The target is the type IV pilus assembly protein PilZ from Gammaproteobacteria.

Target sequence: MSDLSIAGQSGIVRFDVPNNRALYEAYMPFIRNGGLFVGQPHLLDKHFDLGAEVFLLLHLKEQDERVTVAGRVAWVSLPGTQRPPGIGIQFAEPDAMQIQQRIETLLAGQLESDRPTHTL

Starting nanobody, numbered sequentially along the chain: QVKLQQSGGGLVQPGGSLRLSCAASESVSNLIRMGWYRQAPGNQRELVATIFSNGGTIYADSVKGRFTISRDNAKNTVYLQMNNLEPGDTAVYYCNLRELSDGGVFYDYWGQGTQVTVSS

Computed backbone of the complex, before any changes:
């Protein structure tokens, strides 16, 4: 029987973000291009190396918004370290600025109800 | 054009405290965040703490629990309270304001920098 599990190991990382609190906890503004930490222990079983190229399938659930972001593994957090187990993904150019703009706008809370803000 | 005026800083013994201030010359309509970066000799400028326009905060791991960022919206001023200072906190600290420009891209304003030195 050929392997049925390899498709999930092809450099694809899925991250479902339920709300802005989760987005705050994951967002890494302190690295070049920005990034997201995906605290999912099962990702460690996929043996991602530092610098490995990945595609992040990001689902922003509150916005019902799905984005594919090219990235690179910048950090691997093993059990027993300061962070939860998982991987940090640095956003890759040329799309890094666009995803940073989207994330930071969401974190800033720019969209208040009842305010007319349609011209930017 | 917005100008950032920093104050505070100086020489302090390990375990001491300092408070940095940064006042913007005018309010910014599309403010994303204000914050503090630092740069030690021979190092890249790194994010220390930032506060988003809605009040959300992000801290570098090295300063969590010791530094507190806050903002006075009426005065267009951001503060950094630095407690339990260590020699590793020695750097030039720069205030930063990030806005979303009319063109839909980030525009960063920088303060002049202030030296913080932690030594016995």
């Amino acid at each position: 029987m050929s392997d049925l599990s390899i498709a999930g190991q092809s450099g694809i990382v899925r991250f479902d973000v339920p709300n802005n609190r989760a987005l705050y906890e994951a967002y890494m503004p302190f690295i070049r291009n920005g990034g997201l930490f995906v605290g999912q222990p099962h990702l460690l079983d996929k043996h991602f190396d530092l610098g490995a190229e990945v595609f992040l399938l990001l689902h922003l659930k509150e916005q019902d918004e799905r984005v594919t972001v090219a990235g690179r593994v910048a950090w691997v957090s093993l059990p027993g370290t300061q962070r939860p187990p998982g991987i940090g993904i640095q956003f890759a150019e040329p799309d890094a600025m666009q995803i940073q703009q989207r994330i930071e706008t969401l974190l800033a809370g720019q969209l208040e109800s009842d305010r007319p803000t349609h011209t930017l | 054009q917005v100008k950032l005026q920093q104050s505070g800083g100086g020489l302090v013994q390990p375990g001491g405290s300092l408070r940095l201030s940064c006042a913007a010359s005018e309010s910014v309509s599309n403010l994303i965040r204000m914050g503090w970066y630092r740069q030690a000799p021979g190092n890249q400028r790194e994010l220390v703490a930032t506060i988003f326009s809605n009040g959300g905060t992000i801290y570098a791991d090295s300063v969590k629990g010791r530094f507190t960022i806050s903002r006075d919206n009426a005065k267009n001023t951001v503060y950094l309270q630095m407690n339990n200072l260590e020699p590793g906190d020695t750097a030039v600290y720069y205030c930063n304001l990030r806005e979303l420009s009319d063109g839909g891209v980030f525009y960063d304003y920088w303060g002049q920098g202030t030296q913080v030195t932690v030594s016995s």

All structures and effects on binding described here are computed estimates that have not been tested by experiment.

In round 1, Ile58→Phe + Glu99→Arg sharply decreased predicted affinity relative to the starting nanobody, which remained the reference. The binder's Ile58, in CDR2, had packed against target Tyr24 and Pro29, while its Glu99, in CDR3, had no stable contact. The variant could not be placed reliably on the target. A rigid ring may have fitted poorly at 58, but the charge reversal at 99 could also have been responsible.

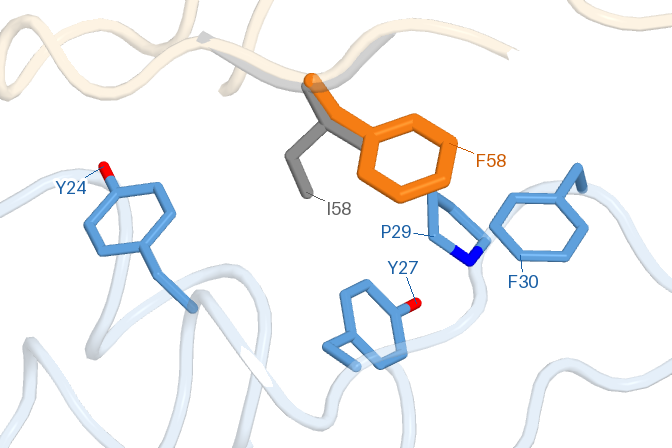
Ile58→Phe overlaid on the reference pose near target Tyr24, Tyr27, Pro29 and Phe30, with the old side chain gray, the new one orange and target residues blue. The close-ups each come from a single predicted structure, whose polar contacts are dashed; the discussion ignores those that don't recur across predictions.

Round 2 tried Gly56→Trp, which was expected to reduce affinity greatly. This CDR2 glycine had only grazed target Tyr24, and with tryptophan no dependable complex emerged. In this sequence context, the loop may have struggled to accommodate so much added bulk.

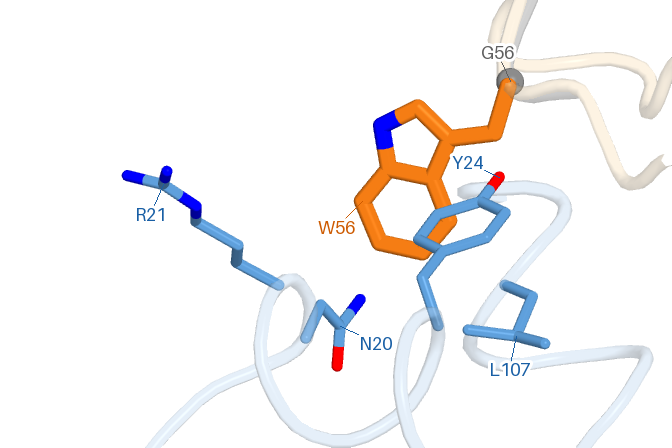
Gly56→Trp overlaid on the reference pose beside target Asn20, Arg21, Tyr24 and Leu107.

With Phe52→Met in round 3, predicted affinity decreased steeply. The binder's Phe52, in CDR2, had rested against target Tyr24, Glu104, Leu107 and Ala108. Methionine is also hydrophobic, but it gave no convincing binding arrangement, suggesting that this patch suited the broad, flat shape of the ring.

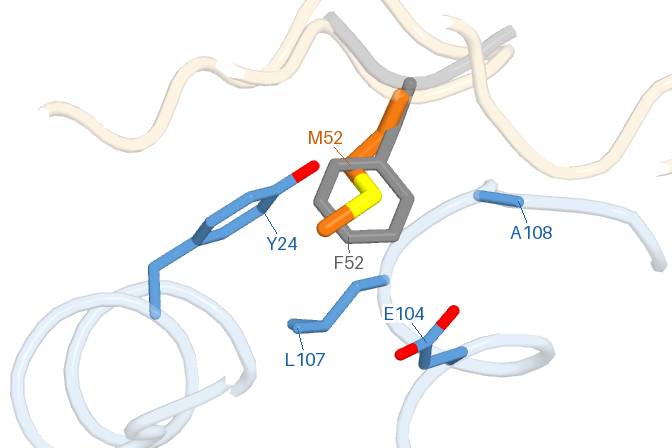
Phe52→Met overlaid on the reference pose among target Tyr24, Glu104, Leu107 and Ala108.

Ile58→Met, in round 4, increased predicted affinity and became the reference. Methionine kept isoleucine's contacts with target Tyr24 and Pro29 and also reached Tyr27 and Phe30, probably because its longer, flexible chain could follow this largely aromatic surface. Nearby, the backbone of binder Thr57 gained a hydrogen bond to target Tyr24, and binder Ala60 settled against target Phe30. In exchange, Tyr24 lost its packing with binder Phe52 and its hydrogen bond with binder Asn54.

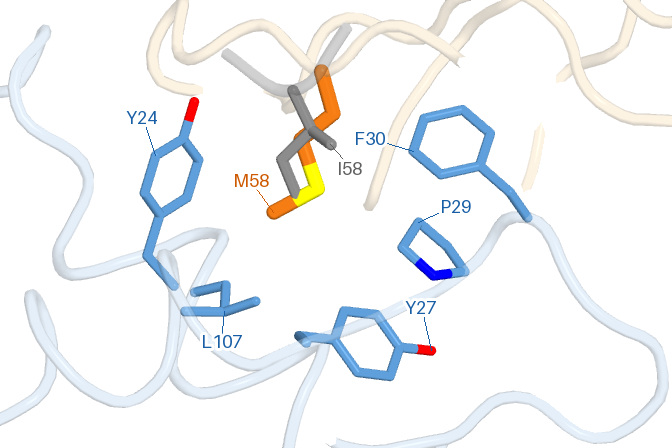
Ile58→Met with target Tyr24, Tyr27, Pro29, Phe30 and Leu107.

Round 5 combined Thr57→Ala + Tyr59→Glu, a pair expected to enhance affinity, and both edits were carried forward. In CDR2, Ala57 kept the hydrogen bond to target Tyr24, which used the backbone and so needed no threonine hydroxyl. Glu59, like the tyrosine before it, only brushed target Phe30. Over in CDR1, binder Ile32 gained packing against target Ala108. The contacts at the edited positions did not explain the gain, and neither edit could be credited alone.

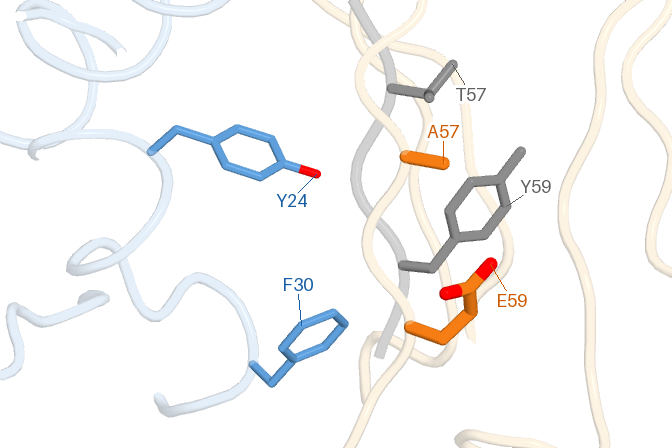
Thr57→Ala + Tyr59→Glu beside target Tyr24 and Phe30.

In round 6, Ser29→Phe brought a large decrease in predicted affinity. The binder's Ser29, in CDR1, had no lasting contact with the target, so lost contacts could not explain why the variant's placement became uncertain. The bulky ring may have disturbed the loop, whose Leu31 made a backbone hydrogen bond to target Gln110.

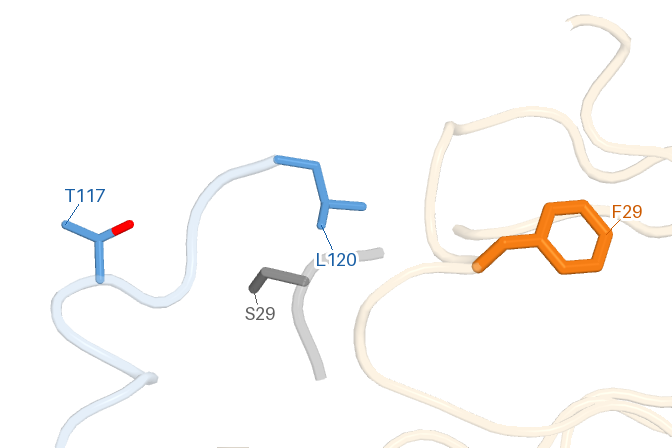
Ser29→Phe overlaid on the reference pose, with target Thr117 and Leu120.

Ser29→Tyr + Phe52→Leu, in round 7, was expected to reduce affinity severely. No reliable complex was obtained. Leucine removed the ring that had covered target Glu104, Leu107 and Ala108, while tyrosine again put an aromatic group at binder position 29. Each resembled an earlier unfavorable edit, so either could have sufficed.

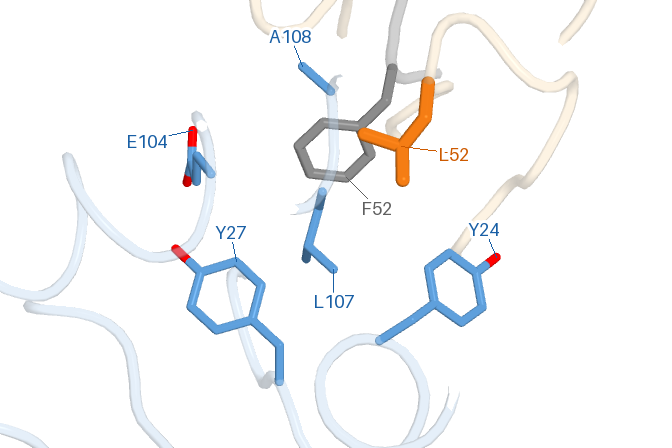
Phe52→Leu overlaid on the reference pose among target Tyr24, Tyr27, Glu104, Leu107 and Ala108.

Round 8 paired Gly56→Trp + Asp102→Glu, and predicted affinity decreased greatly. Binder Gly56 had been at the fringe of target Tyr24, and binder Asp102, in CDR3, had no consistent partner. The variant lacked a well-defined binding position. Although aspartate to glutamate preserves charge, the extra length can alter a loop, so the loss could not be assigned to tryptophan alone.

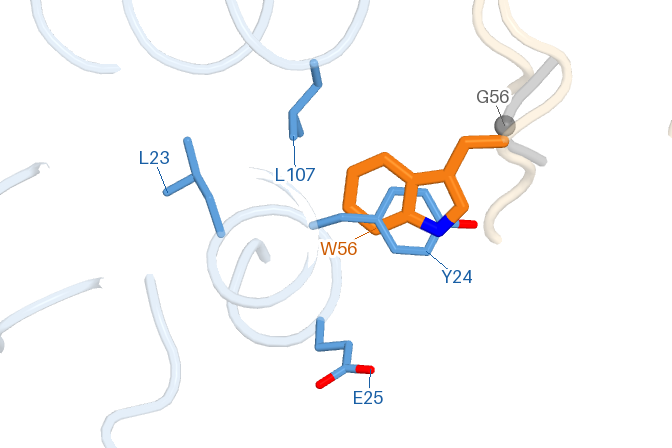
Gly56→Trp overlaid on the reference pose near target Leu23, Tyr24, Glu25 and Leu107.

For Met58→Ile + Phe106→Leu in round 9, the result was a steep decrease in predicted affinity. The first edit undid round 4, and the second removed a CDR3 ring that had lain against target Gln100, Gln101 and Glu104. The variant could not be positioned with confidence. Since the starting nanobody had formed a modeled interface with Ile58, Leu106 was the likelier cause, though it was not isolated.

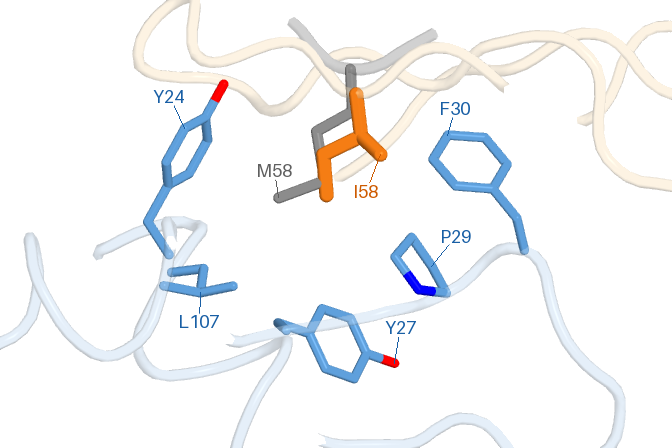
Met58→Ile overlaid on the reference pose beside target Tyr24, Tyr27, Pro29, Phe30 and Leu107.

Round 10 introduced Glu26→Ile + Phe106→Trp, which was expected to reduce affinity by a wide margin. Binder position 26, in CDR1, had no stable target contact before or after. Trp106 still packed against target Gln100, Gln101 and Glu104, but the nanobody shifted, separating its Ile32 from target Ala108 and its Val105 from target Gln101. The larger ring may have kept its local contacts at the expense of the overall fit, although Ile26 could have contributed.

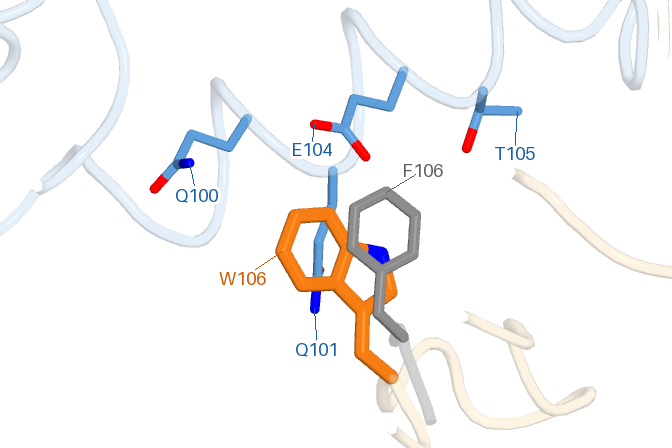
Phe106→Trp against target Gln100, Gln101, Glu104 and Thr105.

Predicted affinity decreased sharply with Phe106→Ile in round 11, which left the binding geometry unresolved. This single edit showed that hydrophobicity alone was not enough at this position in the model. A flat ring can lie across the methylene groups of target Gln100, Gln101 and Glu104, which a short, branched side chain probably covered less well.

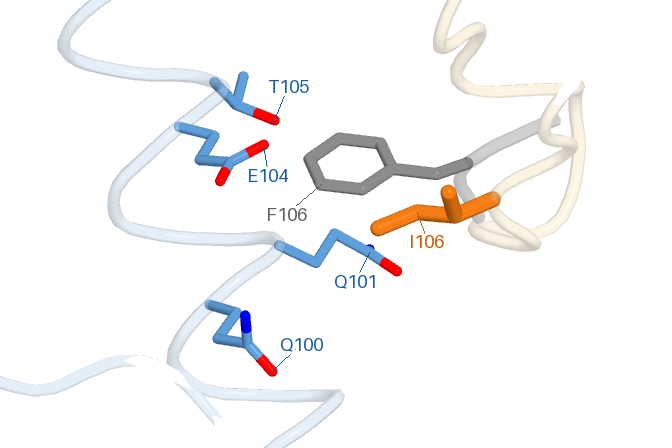
Phe106→Ile with target Gln100, Gln101, Glu104 and Thr105.

In round 12, Gly56→Arg + Asp102→Glu was expected to reduce affinity drastically. A long, positive side chain replaced the glycine that had skimmed target Tyr24, and no trustworthy complex resulted. Arginine may have suited that spot poorly, but Glu102 was shared with round 8 and remained an equally plausible cause.

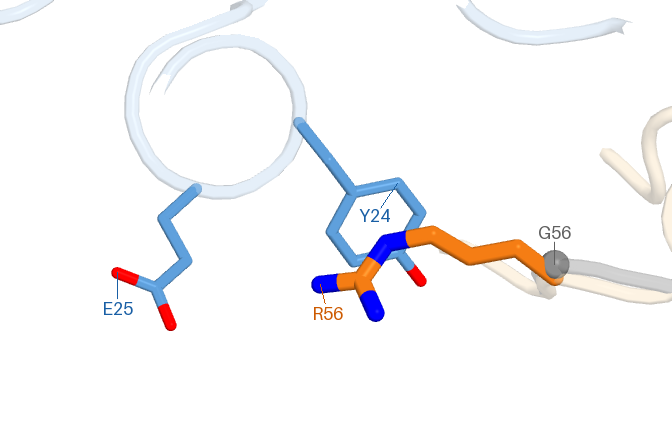
Gly56→Arg overlaid on the reference pose near target Tyr24 and Glu25.

With Gly56→Trp + Glu99→Arg in round 13, predicted affinity increased, and both edits entered the reference. Where glycine had hardly reached target Tyr24, Trp56 packed against target Asn20, Arg21, Tyr24 and Leu107. Its broad indole ring plausibly suited this mix of polar and hydrophobic side chains. Binder Arg99, like the glutamate, made no persistent contact.

The new packing was an appealing explanation, but Trp56 had fared badly in rounds 2 and 8, and Arg99 in round 1. Their effects seemed to depend on the surrounding sequence, so the credit belonged to the pair in this background.

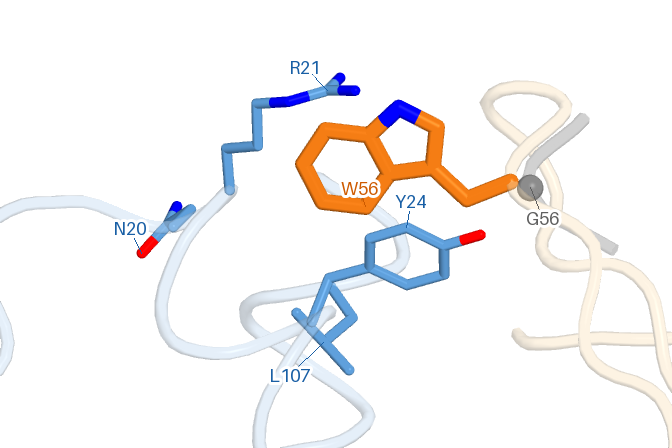
Gly56→Trp against target Asn20, Arg21, Tyr24 and Leu107.

Round 14 tested Ile32→Trp and gave a large decrease in predicted affinity. The binder's Ile32 had nestled against target Glu104, Ala108 and Gln110, whereas the tryptophan variant found no clear placement. The space beside the target helix was probably too tight for a double ring.

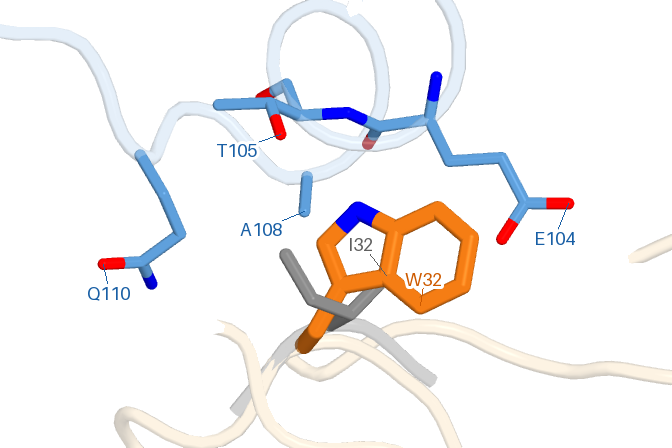
Ile32→Trp overlaid on the reference pose beside target Glu104, Thr105, Ala108 and Gln110.

Phe52→Val, in round 15, was expected to reduce affinity substantially, and its modeled complex was unreliable. Valine was probably too short to span target Glu104, Leu107 and Ala108 as phenylalanine had. Together with the methionine result, this pointed to a need for both size and shape.

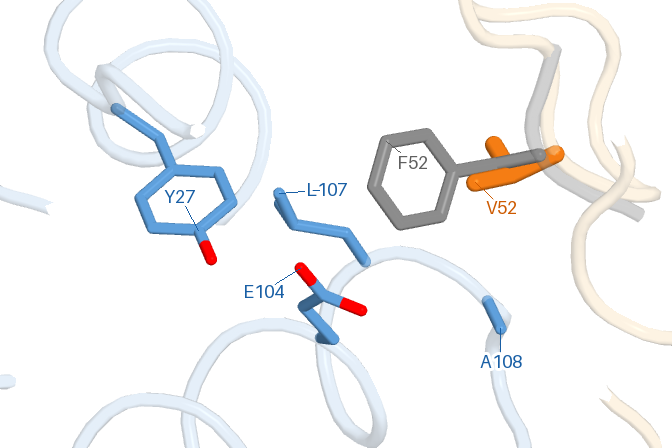
Phe52→Val overlaid on the reference pose among target Tyr27, Glu104, Leu107 and Ala108.

In round 16, Asn30→Thr + Phe52→Tyr strongly decreased predicted affinity. Binder Asn30, in CDR1, had made only glancing contact with target Gln110. Tyrosine preserved the ring at 52, yet no secure binding arrangement appeared. Its hydroxyl may have been hard to bury near target Leu107 and Ala108, or threonine may have altered CDR1.

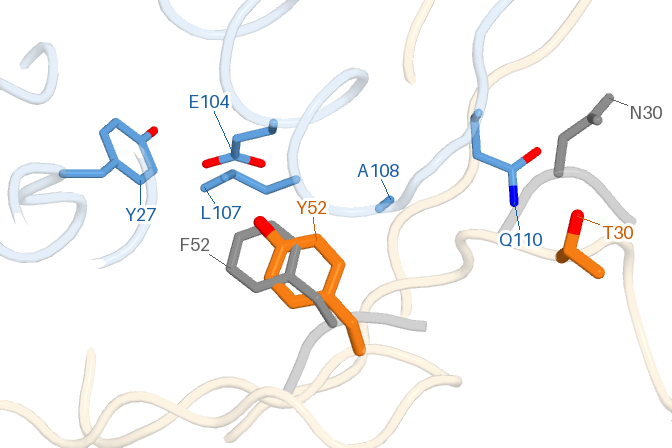
Phe52→Tyr + Asn30→Thr overlaid on the reference pose, with target Tyr27, Glu104, Leu107, Ala108 and Gln110.

Glu59→Ala, in round 17, left predicted affinity essentially unchanged, and the reference kept Glu59. Both side chains only brushed target Phe30, though binder Asn54 gained packing against target Ala108. The negative charge introduced in round 5 therefore appeared dispensable.

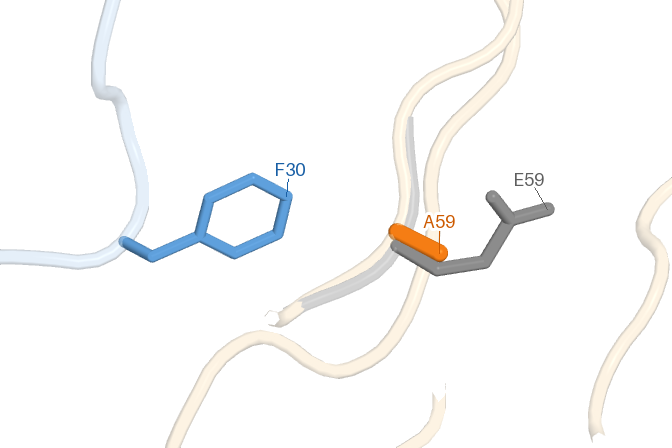
Glu59→Ala beside target Phe30.

The best design was the reference from round 13, carrying Gly56→Trp + Thr57→Ala + Ile58→Met + Tyr59→Glu + Glu99→Arg. Its interface was modeled with confidence, and its predicted affinity was far higher than at the start.

Final sequence: QVKLQQSGGGLVQPGGSLRLSCAASESVSNLIRMGWYRQAPGNQRELVATIFSNGWAMEADSVKGRFTISRDNAKNTVYLQMNNLEPGDTAVYYCNLRRLSDGGVFYDYWGQGTQVTVSS

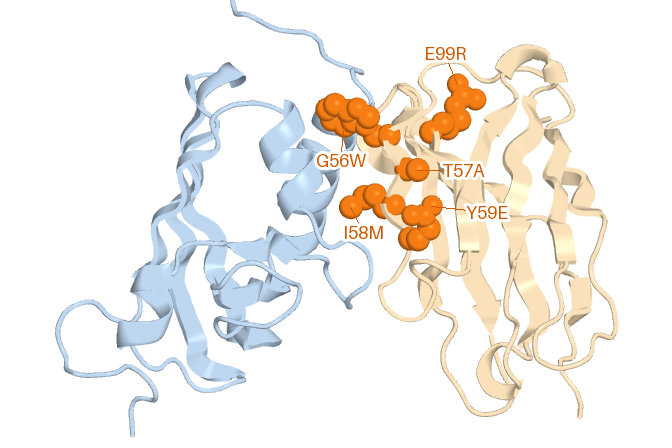
The whole final complex, with the target pale blue, the binder pale orange and side chains that differ from the start as orange spheres.

Along the target helix from Gln100 to Ala108, the predictions favored closely fitted hydrophobic side chains: binder Phe52 over Glu104, Leu107 and Ala108, Phe106 over Gln100, Gln101 and Glu104, and a compact Ile32 beside Ala108. On the neighboring surface, they favored flexible Met58 against target Tyr24, Tyr27, Pro29 and Phe30, flanked by framework Leu47 and Ala60. Trp56 extended the packing to target Asn20 and Arg21, but was favored only alongside Arg99 and the earlier CDR2 edits.

The modeled interface also retained polar contacts that no edit tested directly. Binder Arg33 and Arg98 formed salt bridges with target Glu104, as did binder Asp61 with target Arg83, while binder Ser53 and Asn54 hydrogen-bonded to the backbone of target Ala108 and Leu107, respectively. Binder positions 31 and 57 made hydrogen bonds through their own backbones, and position 59 accepted either glutamate or alanine.

The predictions argued against replacing either phenylalanine with an aliphatic side chain, and against large aromatic residues at binder positions 29 and 32. Tyr52, Trp106, Phe58, Arg56 and Glu102 appeared only in unfavorable combinations, so they warranted caution, although their individual effects remained unknown.